Researcher: How does this antibody Fv sit on its target, a bacterial polymerase nucleotidyl transferase domain-containing protein?

Target: MSVEEIKQSIAPILERNDVSFAGVFGSSARGENQPDSDLDLLVRFDTPKGLFALAGLQRELAERLRRDVDLVTEGALHPLMKPKVMRDLKVIYGE

Starting design: VH: EVQLVESGGGLVKPGGSLKLSCAASGFRKLFFFMSWVRQTPEKRLEWVAMITSSGIERYYPDSVKGRFTISRDNAKNTLYLQMSSLRSEDTAMYYCARFSSETLSLYWGQGTLVTVSS VL: DIQMTQSPASQSASLGESVTITCLASQTVGDDLAWYQQKPGKSPQLLIYAAEKRTDGVPSRFSGSGSGTKFSFKISSLQAEDFVSYYCQQTWVNPLTFGGGTKLEIK

Here is the predicted structure of the unmutated complex.
């Protein structure tokens, strides 16, 4: 599944979960992923979300895409990791 | 059957180090986080480390920050807690916990005891 | 850190009665509050998440309510197996903090 196909598939899920921004990063963003690798997704919300709301979103995305999804919130990135994530980021929702 | 098995606990002197392991088996693949939770002799529960499924987000309370490191080995399906500069107040039963996004359920191991005493 | 004040620390009750346990958060946690049961010698088990949602398999006699800073956990029609310990936890922001616990004892 391409980044564009991912974008089209999950946009309704992101909208109803109050996601303001989402981007694919890691091997999937670089086109280097294996067929069954996890999708790395950076998300930002309009309003803060608790841990179980994030888990529910992760489940919903994984079910829609039929592959594992690793969610990362922008505020949770370690400063040493942030430049790496942002370098590879392909925006698929928002801005 | 799903199972989390902790190991690596024991008696250690103040200032010492231990590495705890948690072997996971029988789980479906999707999880949101794994964590270490400790229970003190006074029965207080304290969350001490969490790592999300990406491995990128790792969290610690101030009481252990800089002394404890959570990590995992996906190939072995094993979670670790490296503890250093141990203090007597770190004495507790240490539980491994796994949150399944698929079931929105939290699974726990049986715990491993860490005693920090001179 | 968000402090969770759980009360009472212990409670006696008889079979068939109802009890209510309260947690107060030092600042708002929205609905992100969980309730756990812990049997002697066992690890805690999640009963309620998001303040009011029961996990699968949890009997309906267990219920949760509240939002913001004040939360309640109620057990109706107490069964013998319910006389164990209970904990709340805020799941809003790290560090995820627990209440001090409530031991429920049969009268």
């Amino acid at each position: 599944m391409s980044v564009e196909e991912i974008k089209q598939s999950i946009a309704p899920i992101l909208e109803r979960n109050d996601v303001s921004f989402a981007g694919v990063f890691g091997s999937s963003a670089r086109g280097e992923n294996q067929p069954d690798s996890d999708l790395d997704l950076l998300v930002r919300f309009d309003t803060p979300k608790g841990l179980f709301a994030l888990a529910g979103l992760q489940r919903e995305l994984a079910e829609r895409l039929r592959r594992d999804v690793d969610l990362v919130t922008e505020g949770a990135l370690h400063p040493l990791m942030k430049p790496k994530v942002m370098r590879d980021l392909k925006v698929i929702y928002g801005e | 059957e799903v199972q989390l098995v902790e190991s690596g606990g024991g008696l250690v002197k103040p200032g010492g180090s231990l590495k705890l392991s948690c072997a996971a088996s029988g789980f479906r693949k999707l999880f949101f986080f794994m964590s270490w939770v400790r229970q003190t002799p006074e029965k207080r529960l304290e969350w001490v480390a969490m790592i999300t499924s990406s491995g990128i987000e790792r969290y610690y309370p101030d009481s252990v920050k800089g002394r404890f490191t959570i990590s995992r080995d996906n190939a072995k399906n094993t979670l670790y807690l490296q503890m250093s500069s141990l203090r007597s107040e770190d004495t507790a039963m240490y539980y491994c916990a796994r949150f399944s996004s698929e079931t929105l359920s939290l699974y726990w191991g049986q715990g491993t005891l860490v005693t920090v005493s001179s | 850190d968000i402090q969770m004040t759980q009360s009472p620390a212990s409670q006696s009750a008889s079979l068939g009665e109802s009890v209510t346990i309260t947690c107060l958060a030092s600042q708002t946690v929205g609905d992100d509050l969980a309730w756990y049961q812990q049997k002697p010698g066992k690890s805690p088990q999640l009963l309620i998440y998001a303040a009011e949602k029961r996990t699968d398999g949890v009997p309906s006699r267990f219920s949760g309510s509240g939002s913001g800073t004040k939360f309640s956990f109620k057990i109706s029609s107490l069964q013998a197996e319910d006389f164990v310990s209970y904990y709340c936890q805020q799941t809003w922001v790290n560090p995820l903090t627990f209440g001090g616990g409530t031991k429920l004892e049969i009268k």

Modeller: Every structure and binding change here is a computational prediction, not an observation. Numbering runs sequentially along each chain. VH F32, F33, F99 and L104, with VL L46 and Y49, surround a target helix bearing L51, F52 and A55. CDR-H2 of VH reaches the target strand around V72, and CDR-L3 of VL meets the target's P48 loop.

Researcher: Take VH L to S at position 30, E to F at 57 and L to W at 104, with VL Y to I at 49. Should I worry?

Modeller: Yes, binding is predicted to worsen. VH S30 loses the leucine's helix contacts, and VH F57 reaches target L77 but gives up hydrogen bonds to target T73. Either loss might contribute.

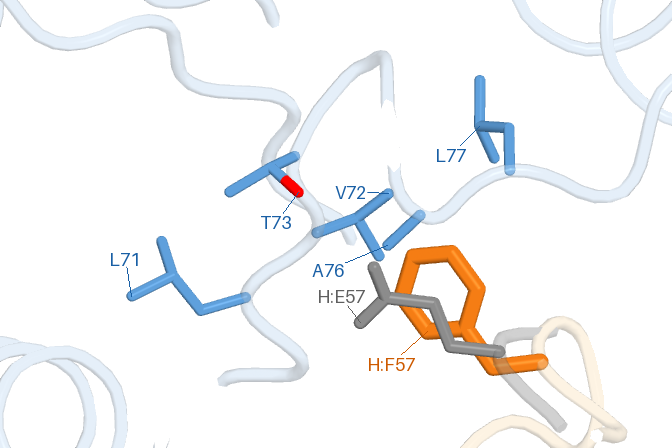
VH E to F at position 57 near target T73 and L77, with the old side chain gray, the new orange and the target blue. Here and below, any dashes link polar atoms that lie close in one sampled model; only those that persist from model to model count as bonds in the text.

Researcher: Do VH S to L at position 53, F to L at 99 and E to R at 102, with VL V to R at 93, hurt binding?

Modeller: Yes, badly in the prediction, with no reliable pose. Leucine cannot make VH S53's hydrogen bonds to target Q58 and D70, one possible cause.

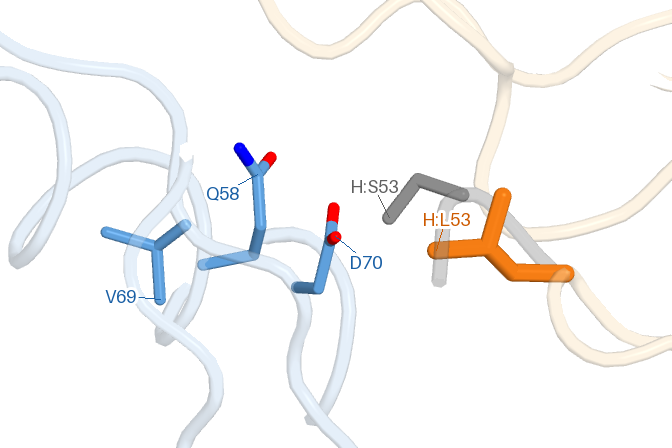
VH S to L at position 53 near target Q58 and D70.

Researcher: Are VH F to L at position 31 and S to G at 101 beneficial?

Modeller: No, they are predicted to be very detrimental. Both original residues hydrogen-bond to target Q58. The new pose is uncertain, but glycine removes a hydroxyl and may loosen CDR-H3.

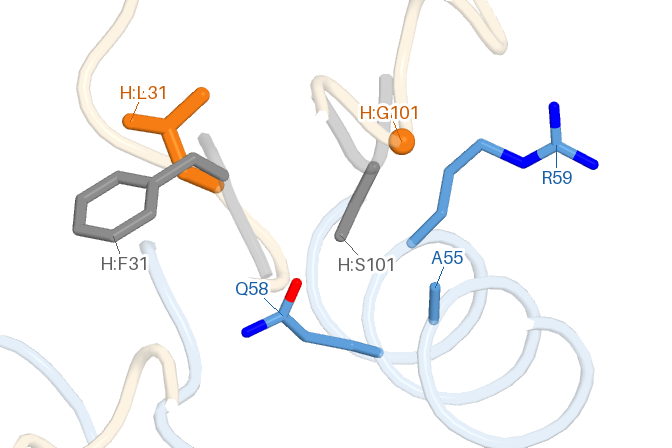
VH F to L at position 31 and S to G at 101, overlaid on the earlier pose near target Q58.

Researcher: Gain, loss or no change from VH K to D at position 29, F to N at 31, F to V at 32 and F to R at 33?

Modeller: A large predicted loss, with placement unresolved. Stripping these rings from CDR-H1 plausibly uncovers hydrophobic target L51 and L54.

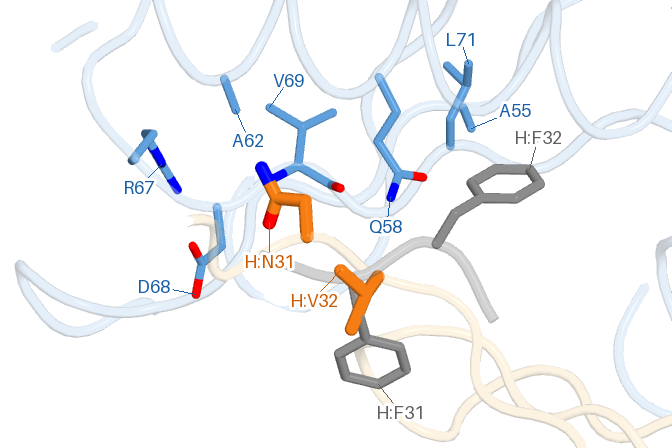
VH F to N at position 31 and F to V at 32 near target A55 and Q58.

Researcher: How do VH F to L at position 32 and E to Y at 102, with VL D to I at 32 and T to F at 91, change affinity?

Modeller: Predicted affinity falls sharply. VH F32 and VL T91 both engage target L51, so that grip may suffer, though the new contacts are unclear.

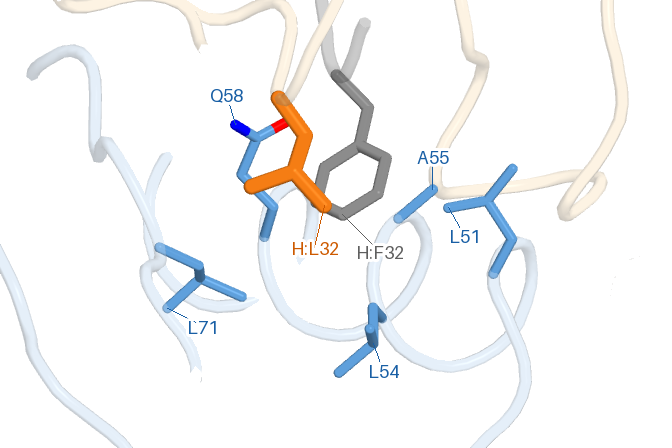
VH F to L at position 32, overlaid on the earlier pose near target L51 and L54.

Researcher: Should I worry about VH F to Y at position 99 alone?

Modeller: Yes, modelled binding is far worse, without a trustworthy pose. The phenylalanine lies against target F52 and A55, where an added hydroxyl may lack room or a polar partner.

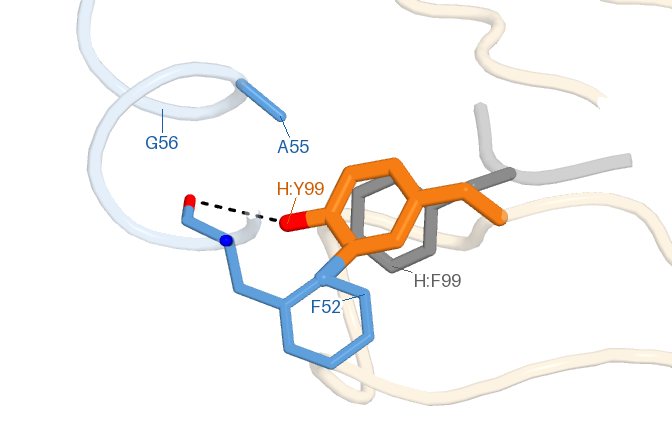
VH F to Y at position 99 near target F52 and A55.

Researcher: Does VH K to R at position 29 hurt?

Modeller: Yes, predicted binding drops steeply. The lysine only grazes target D68 and arginine keeps its charge, so the contacts don't explain this.

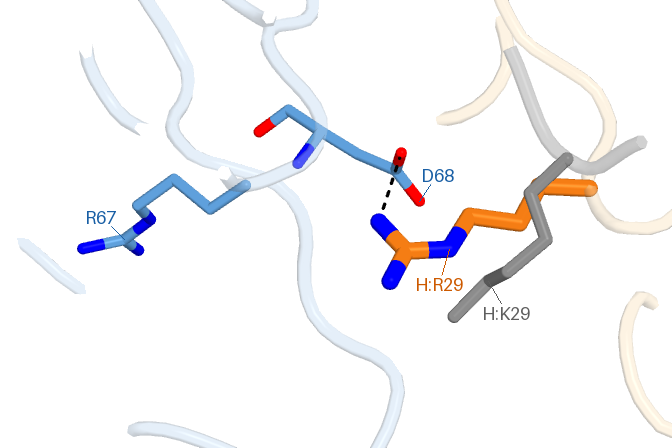
VH K to R at position 29 near target R67 and D68.

Researcher: Is VL D to L at position 32 beneficial?

Modeller: No, it is computed to be strongly detrimental, with no dependable pose. The aspartate rests against target G50, where a helix begins, a setting that may favor negative charge.

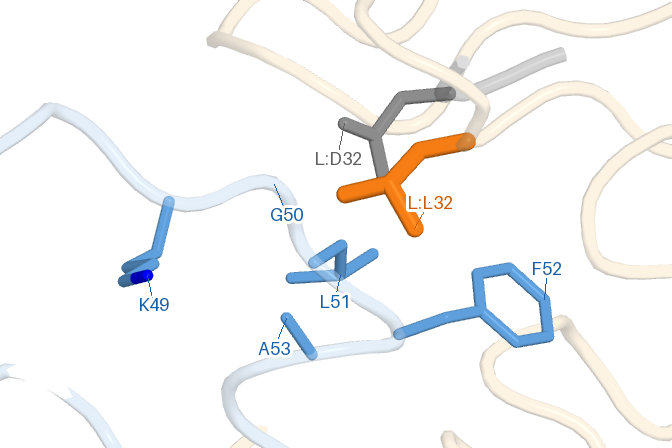
VL D to L at position 32, overlaid on the earlier pose near target G50.

Researcher: Gain or loss from VH F to T at position 31, F to Y at 32, E to W at 57 and E to V at 102?

Modeller: A predicted loss, with uncertain geometry. As in the first round, replacing VH E57 may cost its hydrogen bonds to target T73.

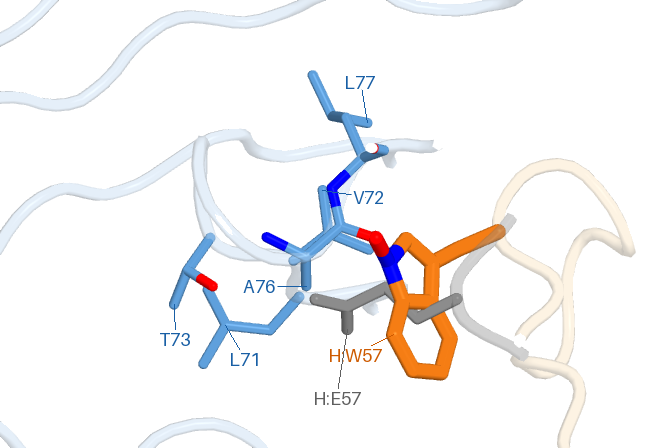
VH E to W at position 57 near target V72 and T73.

Researcher: How does VL D to V at position 32 change affinity?

Modeller: It is expected to lower it greatly. The pose is unresolved, but valine and leucine both losing suggests that polarity matters beside target G50.

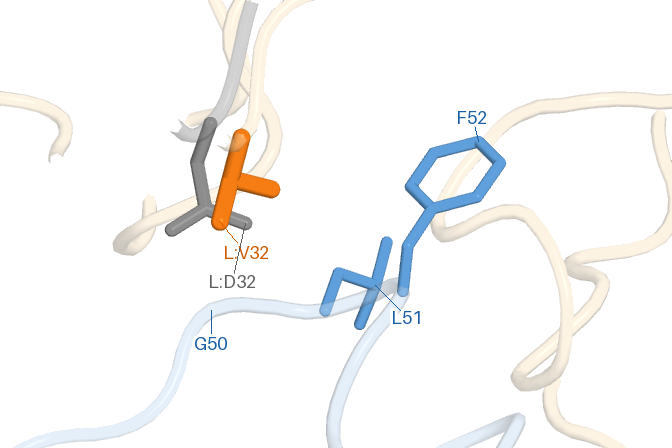
VL D to V at position 32, overlaid on the earlier pose near target G50.

Researcher: Might VH F to W at position 32 and E to N at 57 wreck binding?

Modeller: Yes, it is predicted to worsen greatly. Tryptophan may crowd target L51 and L54, and asparagine may fall short of target T73, but no firm pose supports either idea.

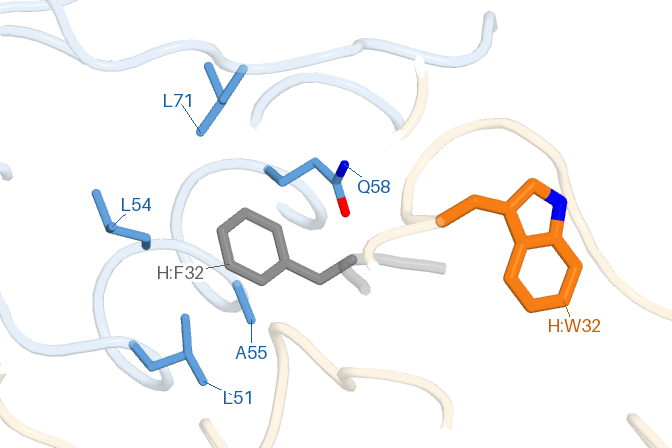
VH F to W at position 32, overlaid on the earlier pose near target L51 and L54.

Researcher: Does VH S to D at position 101 hurt?

Modeller: Yes, severely in the prediction, leaving placement uncertain. Serine hydrogen-bonds to target Q58, and a larger, charged group may fit poorly so close to the helix.

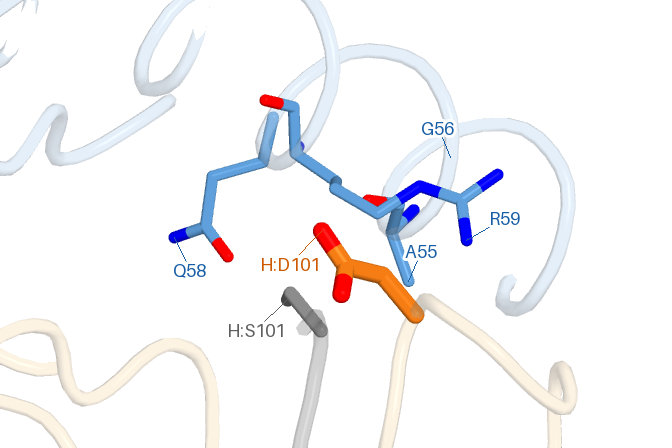
VH S to D at position 101, overlaid on the earlier pose near target Q58 and R59.

Researcher: Can VL W to E at position 92 be regarded as beneficial?

Modeller: No, it is predicted to be detrimental. Tryptophan covers target P48, K49 and G50. Glutamate probably cannot match that broad surface, though its own contacts are unknown.

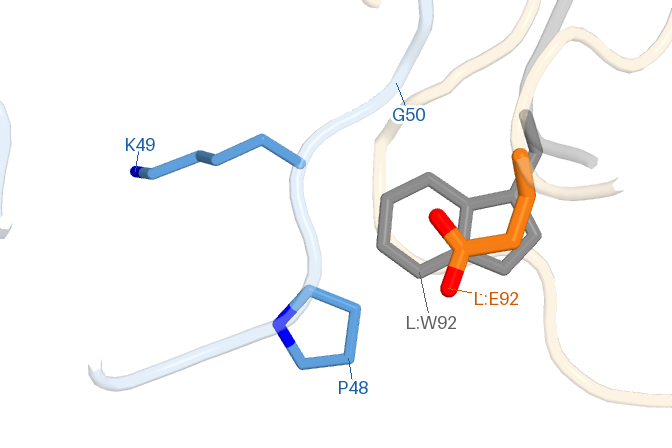
VL W to E at position 92 near target P48, K49 and G50.

Researcher: Gain or loss from VH F to S at position 31, F to W at 33, I to V at 56 and E to Q at 102?

Modeller: A large computed loss, without a settled pose. Extra bulk at target L51 or thinner packing against target F25 and V72 could contribute. The starting design remains the current lead.

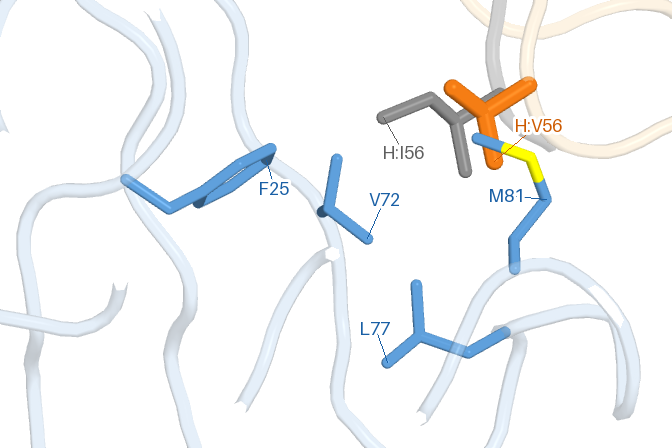
VH I to V at position 56, overlaid on the earlier pose near target F25 and V72.

Researcher: How do VH I to F at position 56 and VL L to Y at 96 change affinity?

Modeller: They are predicted to raise it, and both enter the current lead. VH F56 keeps target F25 and V72 and adds L77 and M81, while VL Y96 settles against target L51, which leucine only brushed. Both rings plausibly fill hydrophobic space, so neither takes sole credit.

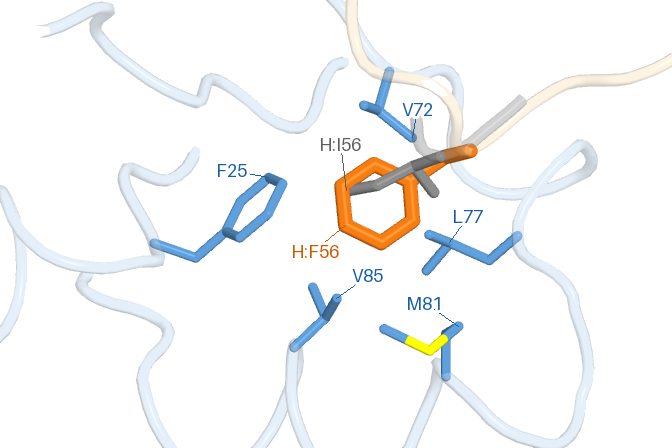
VH I to F at position 56 near target F25, V72, L77 and M81.

Researcher: Should I worry about VH F to V at position 56 with VL Y to R at 96?

Modeller: Yes, predicted binding is far worse, so the current lead stands. The pose is unreliable, but valine probably underfills the target's F25 patch, and arginine brings charge toward target L51.

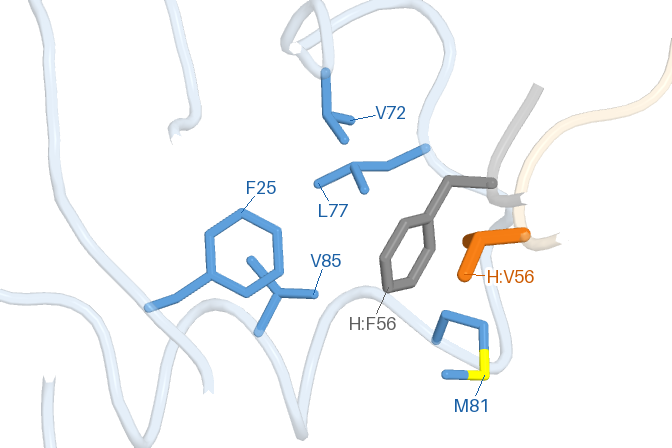
VH F to V at position 56, overlaid on the earlier pose near target F25 and M81.

Researcher: Does VH F to L at position 99 alone hurt?

Modeller: No, it is predicted to help, and it joins the current lead. Leucine keeps the contacts with target L51, F52 and A55, while VH L104 trades target F52 for G56. Since tyrosine lost here, a compact nonpolar residue seems to fit best. The second round's loss, which included this mutation, probably reflects its companions or the earlier background.

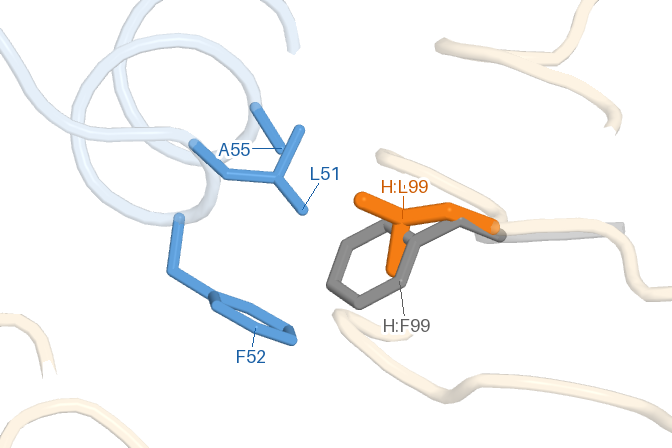
VH F to L at position 99 near target L51, F52 and A55.

Researcher: Are VH L to Y at position 30, S to R at 54 and R to I at 58, with VL W to L at 92, beneficial?

Modeller: Yes, predicted binding improves, and all are kept. VH R54 forms salt bridges with target D40 and D70, VH Y30 adds target V69, and VH I58 meets target H78, where arginine had no lasting contact. VL L92 retains only target P48. Matching the acidic patch plausibly helps, but no mutation is isolated.

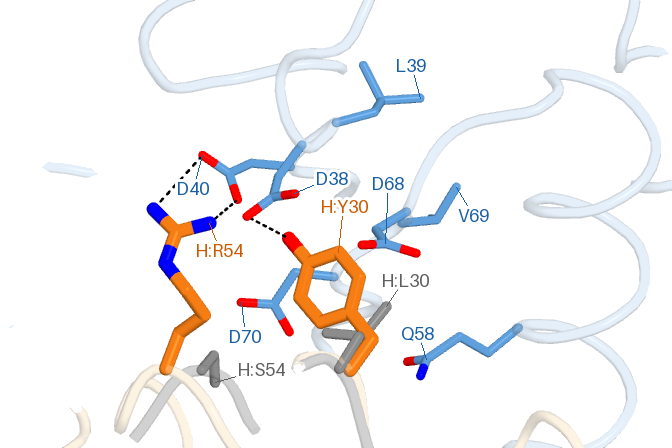
VH L to Y at position 30 and S to R at 54 near target D40, V69 and D70.

Researcher: Which design comes out best?

Modeller: That one is predicted to bind far better than the start, with moderate confidence in its interface.

Final design: VH: EVQLVESGGGLVKPGGSLKLSCAASGFRKYFFFMSWVRQTPEKRLEWVAMITSRGFEIYYPDSVKGRFTISRDNAKNTLYLQMSSLRSEDTAMYYCARLSSETLSLYWGQGTLVTVSS VL: DIQMTQSPASQSASLGESVTITCLASQTVGDDLAWYQQKPGKSPQLLIYAAEKRTDGVPSRFSGSGSGTKFSFKISSLQAEDFVSYYCQQTLVNPYTFGGGTKLEIK

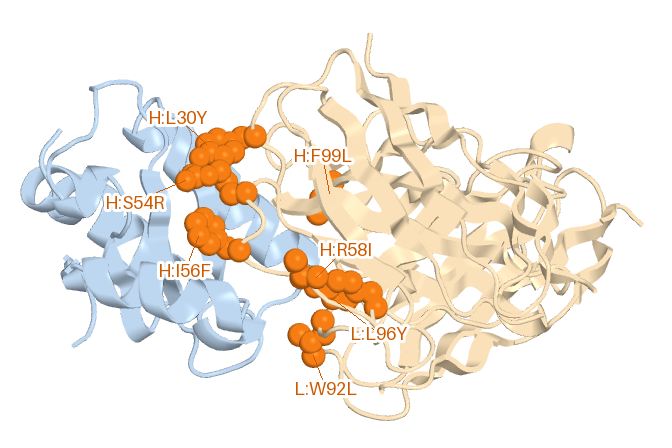
The final complex, with the target pale blue, the binder pale orange and mutated side chains as orange spheres.

Researcher: What does this target want from a binder?

Modeller: The predictions favor hydrophobic cover for target L51, F52 and A55, from rings at VH 32 and 33 and VL 49 and 96, with leucine at VH 99. They also favor phenylalanine at VH 56 for the patch around target F25, and arginine at VH 54 facing target D40 and D70, though both come from combined mutations.

They support keeping the hydrogen bonds from VH E57 to target T73, VH S101 to target Q58, and the VL T91 backbone to target L51. Single mutations argue against tyrosine at VH 99, aspartate at VH 101, leucine or valine at VL 32, glutamate at VL 92 and, for unexplained reasons, arginine at VH 29.